Student: One lysine on a helix of the target, a cytidyltransferase-like domain-containing protein, meets this 93-residue minibinder through a salt bridge, a hydrogen bond and packing all at once.

The target sequence is: MGQIVYTGGTFDLIHSGHVRFLQACRKIAGHDGTVVVSLNTDEFISAYKGKPPVMSFGERKEVLQALRCVDRVVANVGGADSKPAILDVMPDFVVIGSDWAIRDYYAQMQFTQAWLDDLEITLLYVPYTEGISTTDLKKRIVTSQVKLD

The starting binder is: MLKEVLEALEKFVEEASEESLEELQKVVDKAMEDEALEELSKHFSSIGMFAVFIQLMVQAQNFDKVPPEGKKAALLRLSKGWKVVLNYLKEQQ

Computed backbone of the complex, before any changes:
């Protein structure tokens, strides 16, 4: 049985970096696996960023569904609390993308390592950035340190 | 270096034990050195999968920091992630 990969995000103005990120999710899921995108709502993005996305939820969903590396797109109904959307999917892997700065994903996503372990979910980080050197990638990963509670 | 990494990974994924992880950690320590890591990067056509590889190496190096009550779960989590990398590397040939 293939793996289920969950990733949450906004995916506004999709570019090649987003596509490479989702292709990595596909590779983690495997040939028989399922890639599920939990897509942030317009309301959540507006509250969190102070302005609406350029593309509406429906437009962003339509683009994502056209990608061969994405199987399902669902609405992130929990906003900042990722747990409801994750529980609705019950994935094997949660894959987090990042921009240029490493953040405390546990606080941002409102879950703990213990919660993930109880559900047998493995958390992985995949950068959006292309062209990053091996040295710089290593530094980012080492300095971000995945906290194991 | 790749052959050494693959051999340790196959054992750890199969056994998922602290003993096989300790063996993997020794290989990981060598693999994380700048020159070795640069050579290993050439076997990853996906920057995302290379990032996953580095993360799992760091998590393996930090296993001793996992509280005793969490070590069983950490072994399973690491084994699951490493199986993904192992399968990916075998497909890259």
């Amino acid at each position: 049985m293939g793996q289920i990969v969950y990733t949450g995000g906004t995916f506004d103005l999709i570019h090649s970096g987003h596509v490479r990120f989702l292709q990595a999710c596909r590779k983690i899921a495997g040939h028989d696996g399922t890639v599920v995108v939990s897509l942030n709502t317009d309301e959540f993005i507006s509250a969190y960023k102070g302005k609406p996305p350029v593309m509406s939820f429906g437009e962003r969903k339509e683009v994502l569904q056209a990608l061969r590396c994405v199987d399902r797109v669902v609405a992130n109904v929990g906003g900042a609390d990722s747990k409801p959307a994750i529980l609705d999917v019950m994935p094997d892997f949660v894959v987090i993308g990042s921009d240029w700065a490493i953040r405390d994903y546990y606080a941002q996503m409102q879950f703990t390592q213990a919660w993930l372990d109880d559900l047998e979910i493995t958390l992985l980080y995949v950068p959006y950035t292309e062209g990053i050197s091996t040295t710089d990638l290593k530094k980012r990963i080492v300095t971000s340190q995945v906290k194991l509670d | 270096m790749l052959k050494e990494v693959l051999e340790a990974l196959e054992k750890f994924v199969e056994e998922a034990s602290e003993e096989s992880l300790e063996e993997l950690q020794k290989v990981v320590d060598k693999a994380m050195e700048d020159e070795a890591l640069e050579e290993l990067s050439k076997h990853f056509s996906s920057i995302g999968m290379f990032a996953v590889f580095i993360q799992l190496m760091v998590q393996a190096q930090n296993f001793d920091k996992v509280p005793p009550e969490g070590k069983k779960a950490a072994l399973l989590r690491l084994s699951k992630g490493w199986k993904v990398v192992l399968n990916y590397l075998k497909e890259q040939q």

How do they fit together?

Tutor: That is target K138, met by binder M32, D34 and L37. The binder's fourth helix lies against target L124, L137 and I141, while its fifth reaches F93 and D117. Every structure and outcome here is a model's prediction, plausible but untested by experiment. Each design is compared with the incumbent, the best so far.

Student: What does Q55H do in the binder's fourth helix?

Tutor: It is predicted to diminish binding. Histidine still rests against target Y125 and I141, but loses glutamine's hydrogen bond to the Y125 backbone, probably because the ring cannot place a polar atom in the same spot. Q55 stays.

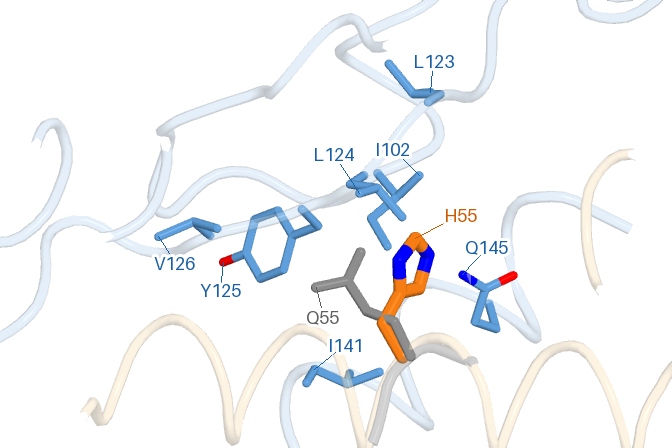
Q55H is shown with the old side chain gray, the new one orange and target residues, including Y125 and I141, blue. These views use one predicted model apiece and draw its polar contacts as dashes; the description keeps to bonds found in a majority of the models.

Student: And Y88F, in the fifth helix?

Tutor: Predicted affinity holds about steady. Either ring lies against target K27, so the hydroxyl seems to add little. The incumbent keeps tyrosine.

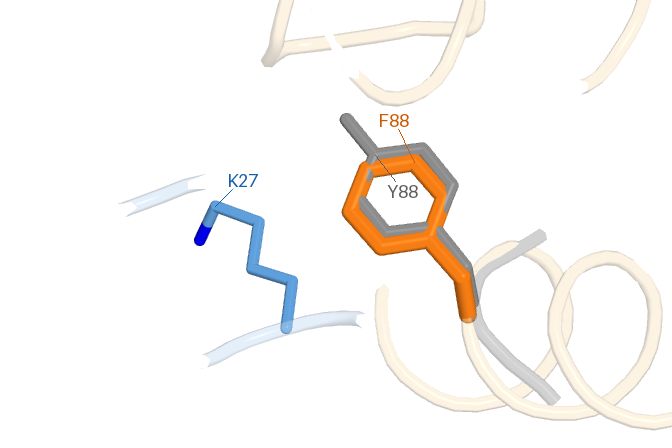
Y88F is shown beside target K27.

Student: What about R77I, on the same helix?

Tutor: Predicted affinity falls sharply. Arginine touches target Q113 and forms a salt bridge with D117. With isoleucine, the binder adopts a different pose, with this residue against target L123 and Y125. Losing the polar link to D117 may remove an anchor, and the replacement is dropped.

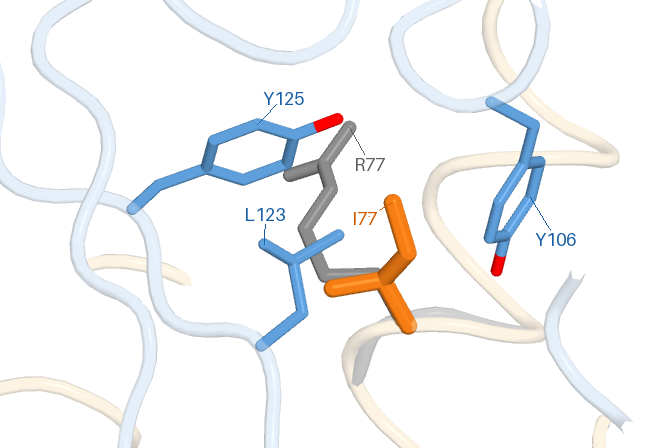
R77I is shown near target Y106, L123 and Y125, with the old binder laid onto the new pose.

Student: How does I54V fare in the fourth helix?

Tutor: It is about as likely to bind, by the model. Isoleucine reaches target L137, K138 and I141, whereas the shorter valine reaches only I141, and binder I47 also loses L137. The contacts don't explain why this costs so little. I54 remains.

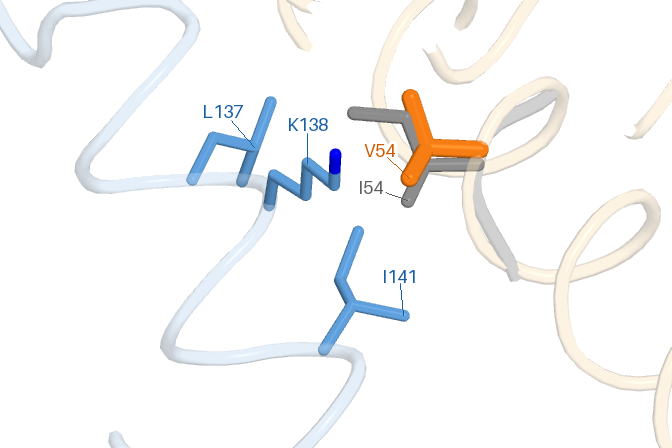
I54V is shown with target L137, K138 and I141.

Student: And M49L, earlier in that helix?

Tutor: This is predicted to boost binding. Methionine contacts target K27, while leucine adds A24 and I28. Its branched, nonpolar end probably fits the face of that target helix more snugly. The design becomes the incumbent.

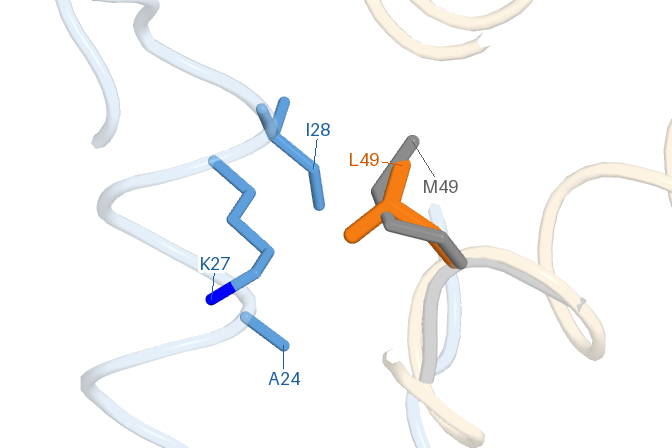
M49L is shown with target A24, K27 and I28.

Student: With L49 in place, what does R77L do?

Tutor: It is far less likely to bind, by the model, which finds no reliable pose, so leucine's contacts are unknown. Like isoleucine, it cannot hydrogen-bond to target D117, again suggesting that this position needs a polar group. The incumbent stands.

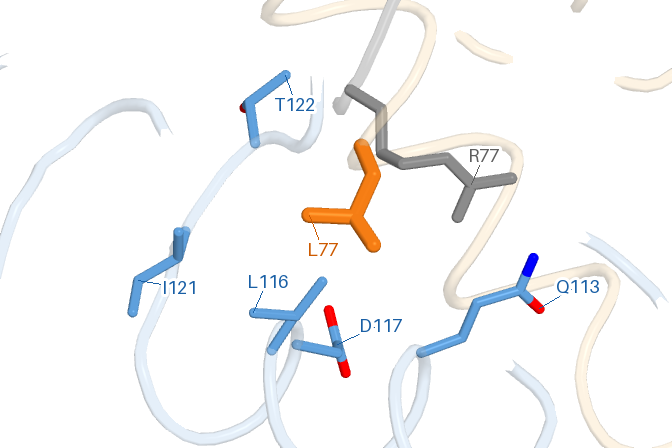
R77L is shown with target residues including Q113, D117 and T122.

Student: What about A73L, one turn away?

Tutor: Predicted affinity falls. Alanine sits against target D117, but leucine only grazes it, although binder K80 gains contact with target D92. A bulky nonpolar group may fit poorly beside the charged D117. Alanine stays.

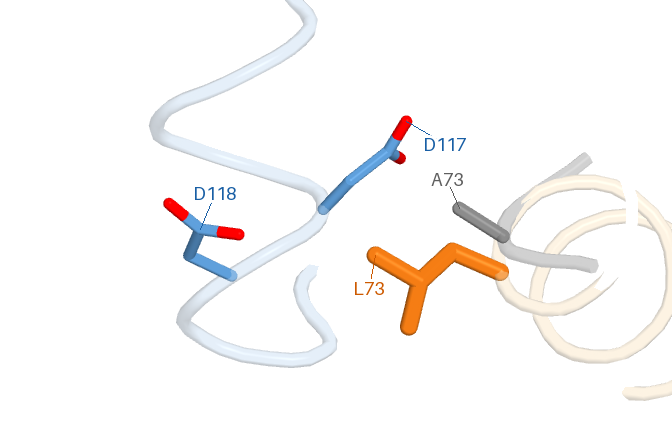
A73L is shown beside target D117 and D118.

Student: What happens with D34T, in the third helix?

Tutor: Predicted binding is essentially unchanged. The salt bridge to target K138 disappears, threonine merely brushes target T135, and binder K80 picks up target D92. That bridge seems dispensable, as solvent-exposed ones often are. The incumbent retains D34.

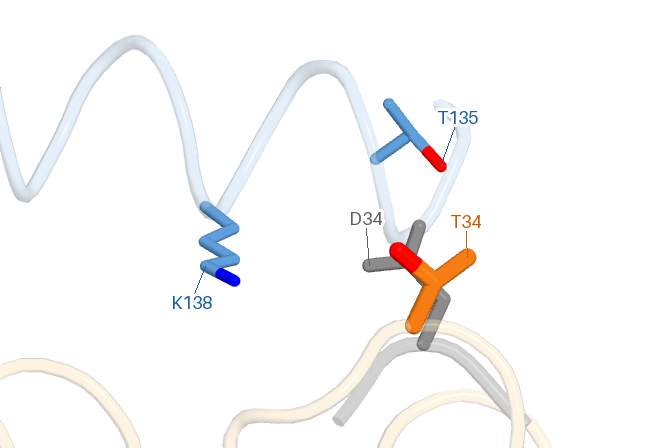
D34T is shown with target T135 and K138.

Student: And K80L, in the fifth helix?

Tutor: That replacement is predicted to diminish binding. Lysine hydrogen-bonds to the backbone of target D92 and E120. Leucine has no side-chain donor and makes only glancing contact with target F93 and T122, apparently too little to compensate. K80 is kept.

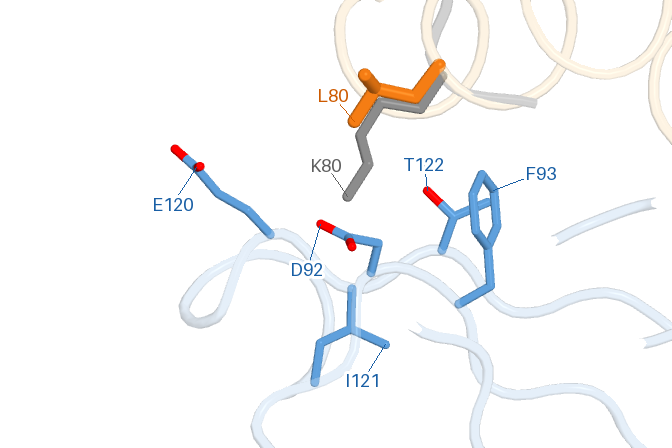
K80L is shown with target residues including D92, F93, E120 and T122.

Student: How about F50Q, in the fourth helix?

Tutor: Predicted affinity stays level. Phenylalanine leans on target T134 and L137; glutamine keeps the L137 contact and hydrogen-bonds to T134. Binder S41 also gains a hydrogen bond to T134, while binder E38 loses its own. These exchanges may cancel out, and F50 remains.

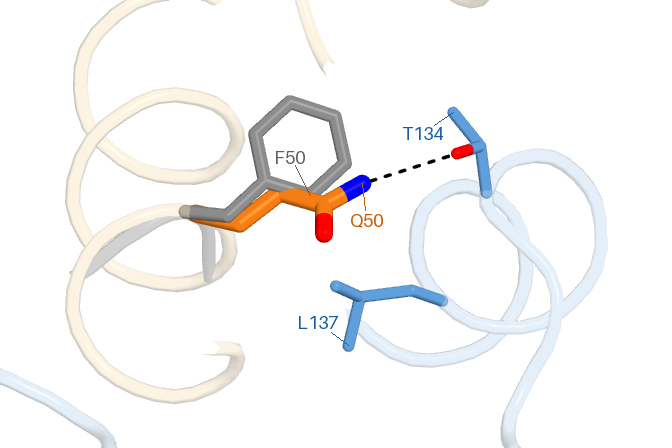
F50Q is shown with target T134 and L137.

Student: What does M32F do in the second helix?

Tutor: It makes little difference to predicted binding. Both residues touch target K138 and keep a backbone hydrogen bond with it. The ring additionally reaches target V142, and binder Q55 meets target W100, without evident benefit. The replacement is not carried forward.

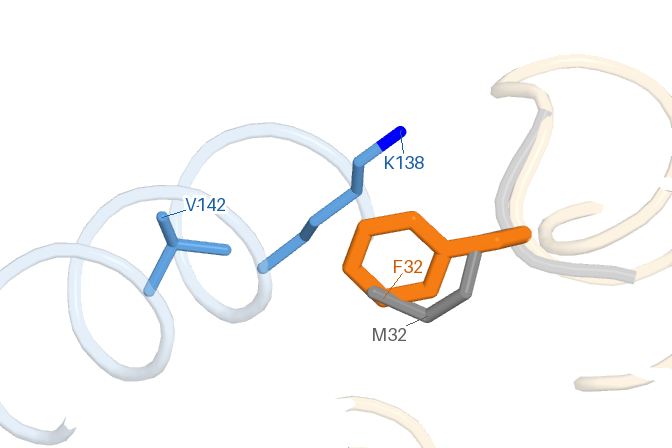
M32F is shown with target K138 and V142.

Student: And R77H?

Tutor: Predicted affinity rises. In place of arginine's salt bridge and its contact with target Q113, histidine hydrogen-bonds to target D117 and T122 and nestles against T122. Binder K80 gains a hydrogen bond to T122 too. Alongside isoleucine and leucine, this suggests that a polar link to D117 matters but need not be a salt bridge. The new incumbent carries M49L+R77H.

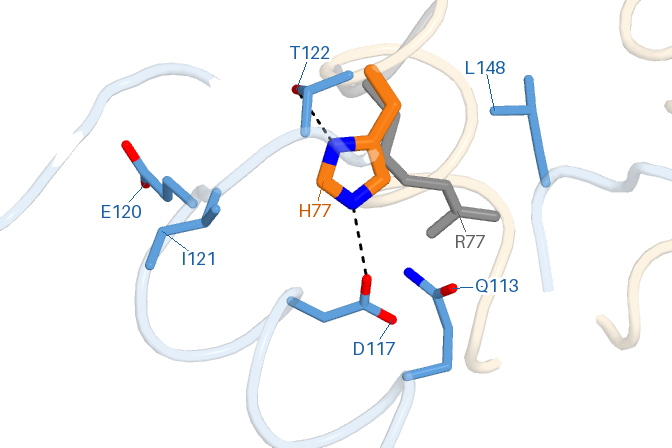
R77H is shown with target residues including Q113, D117 and T122.

Student: What about V27I, in the binder's second helix?

Tutor: By the model, it is neither more nor less likely to bind. Neither side chain keeps contact with the target, so the extra carbon presumably has nothing to offer the interface. Valine stays.

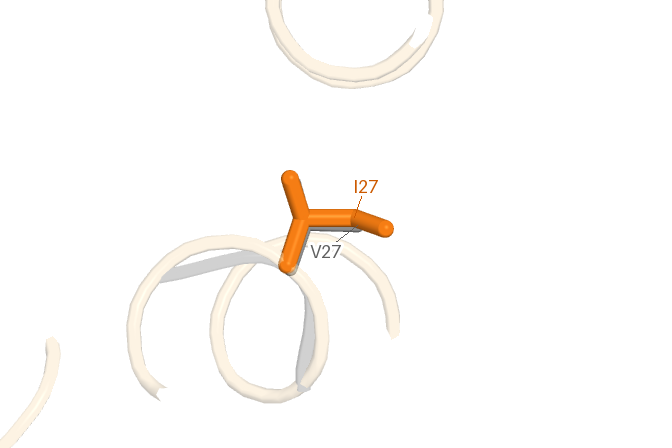
V27I is shown with no target residue close enough to be drawn.

Student: How does D29S+Q59K+G81I fare, across the second, fourth and fifth helices?

Tutor: The combination is predicted to boost binding. Position 29 has no lasting target contact before or after. Q59 has none either, and K59 just skims target Q145. Where G81 scarcely reaches target F93, I81 settles against T122 and L124. Binder V52 also gains target I28, while binder I54 loses target K138. Isoleucine may fill a gap over the target's strand, and replacing glycine may steady the helix, but no design separates the three effects. All three join the incumbent.

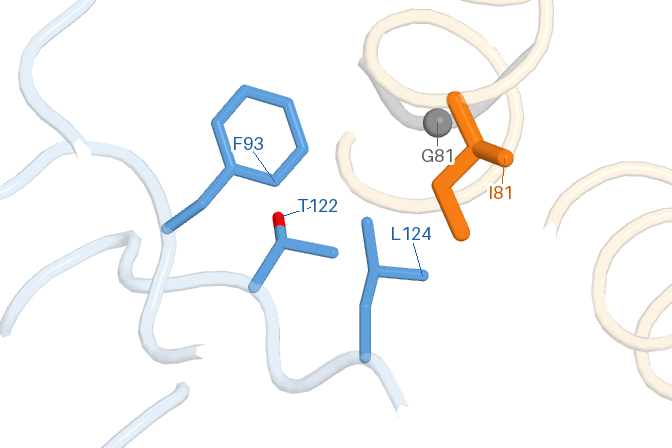
G81I is shown with target F93, T122 and L124.

Student: And F50L+V58P+E91K, across the fourth and fifth helices?

Tutor: Predicted affinity falls steeply. In the incumbent, F50 contacts target T134 and L137, V58 meets target Q145, and E91 meets target H31. The variant cannot be placed with confidence, so its contacts are unknown. Proline lacks the backbone hydrogen a helix relies on and could distort the fourth helix, though the smaller residue at 50 or the charge reversal at 91 may contribute. None is kept.

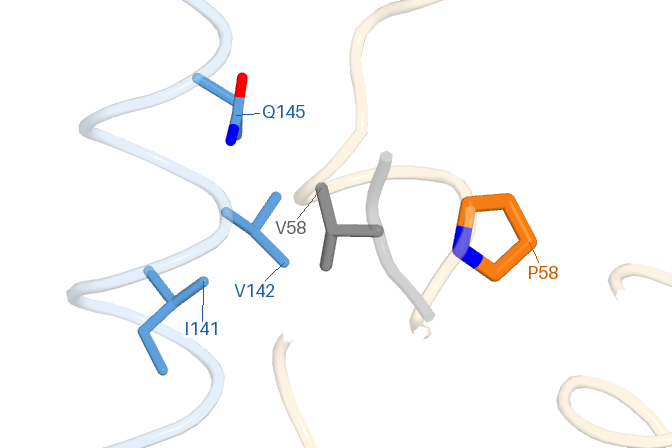
V58P is shown near target I141, V142 and Q145, with the variant laid onto the earlier design's pose.

Student: What does E91L do?

Tutor: Predicted binding hardly moves. Glutamate touches target H31, while leucine finds no consistent partner, which suggests that this contact matters little. E91 remains.

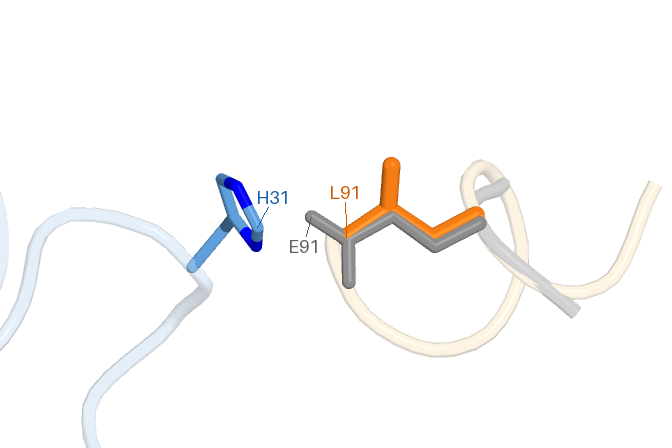
E91L is shown near target H31.

Student: Which design comes out best overall?

Tutor: The one carrying D29S+M49L+Q59K+R77H+G81I. By the model, it is far more likely to bind than the start, and its interface is confidently predicted.

Its sequence is: MLKEVLEALEKFVEEASEESLEELQKVVSKAMEDEALEELSKHFSSIGLFAVFIQLMVKAQNFDKVPPEGKKAALLHLSKIWKVVLNYLKEQQ

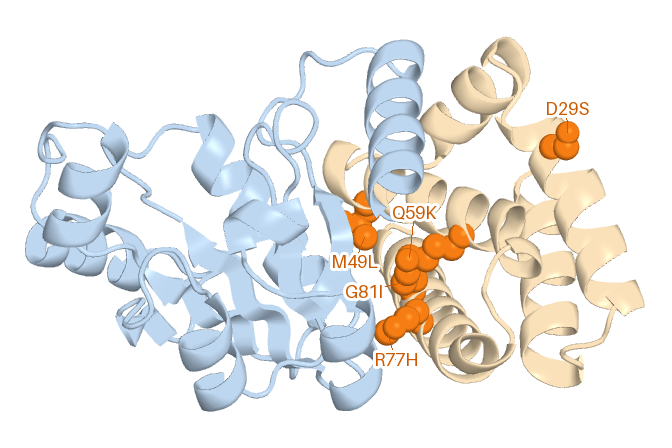
The final complex is shown with the target pale blue, the binder pale orange and side chains that differ from the start as orange spheres.

Student: So what does this target want from a binder?

Tutor: The predictions favor an interface carried mainly by the fourth and fifth helices, with well-placed hydrogen bonds: glutamine at 55 for the target's Y125 backbone, histidine at 77 for target D117 and T122, and lysine at 80 for the target's backbone at D92 and E120.

Around these, they favor fitted nonpolar side chains: leucine at 49 against target A24 and K27, a small alanine at 73, and possibly isoleucine at 81 over target T122 and L124, though that appears only in combination. Binder positions 32, 34, 50 and 54, along the target helix bearing K138, each tolerate the single replacement tried, as do 88 and 91.

They argue against nonpolar replacements at 77 or 80, histidine at 55, leucine's bulk at 73 and, less certainly, proline within the fourth helix.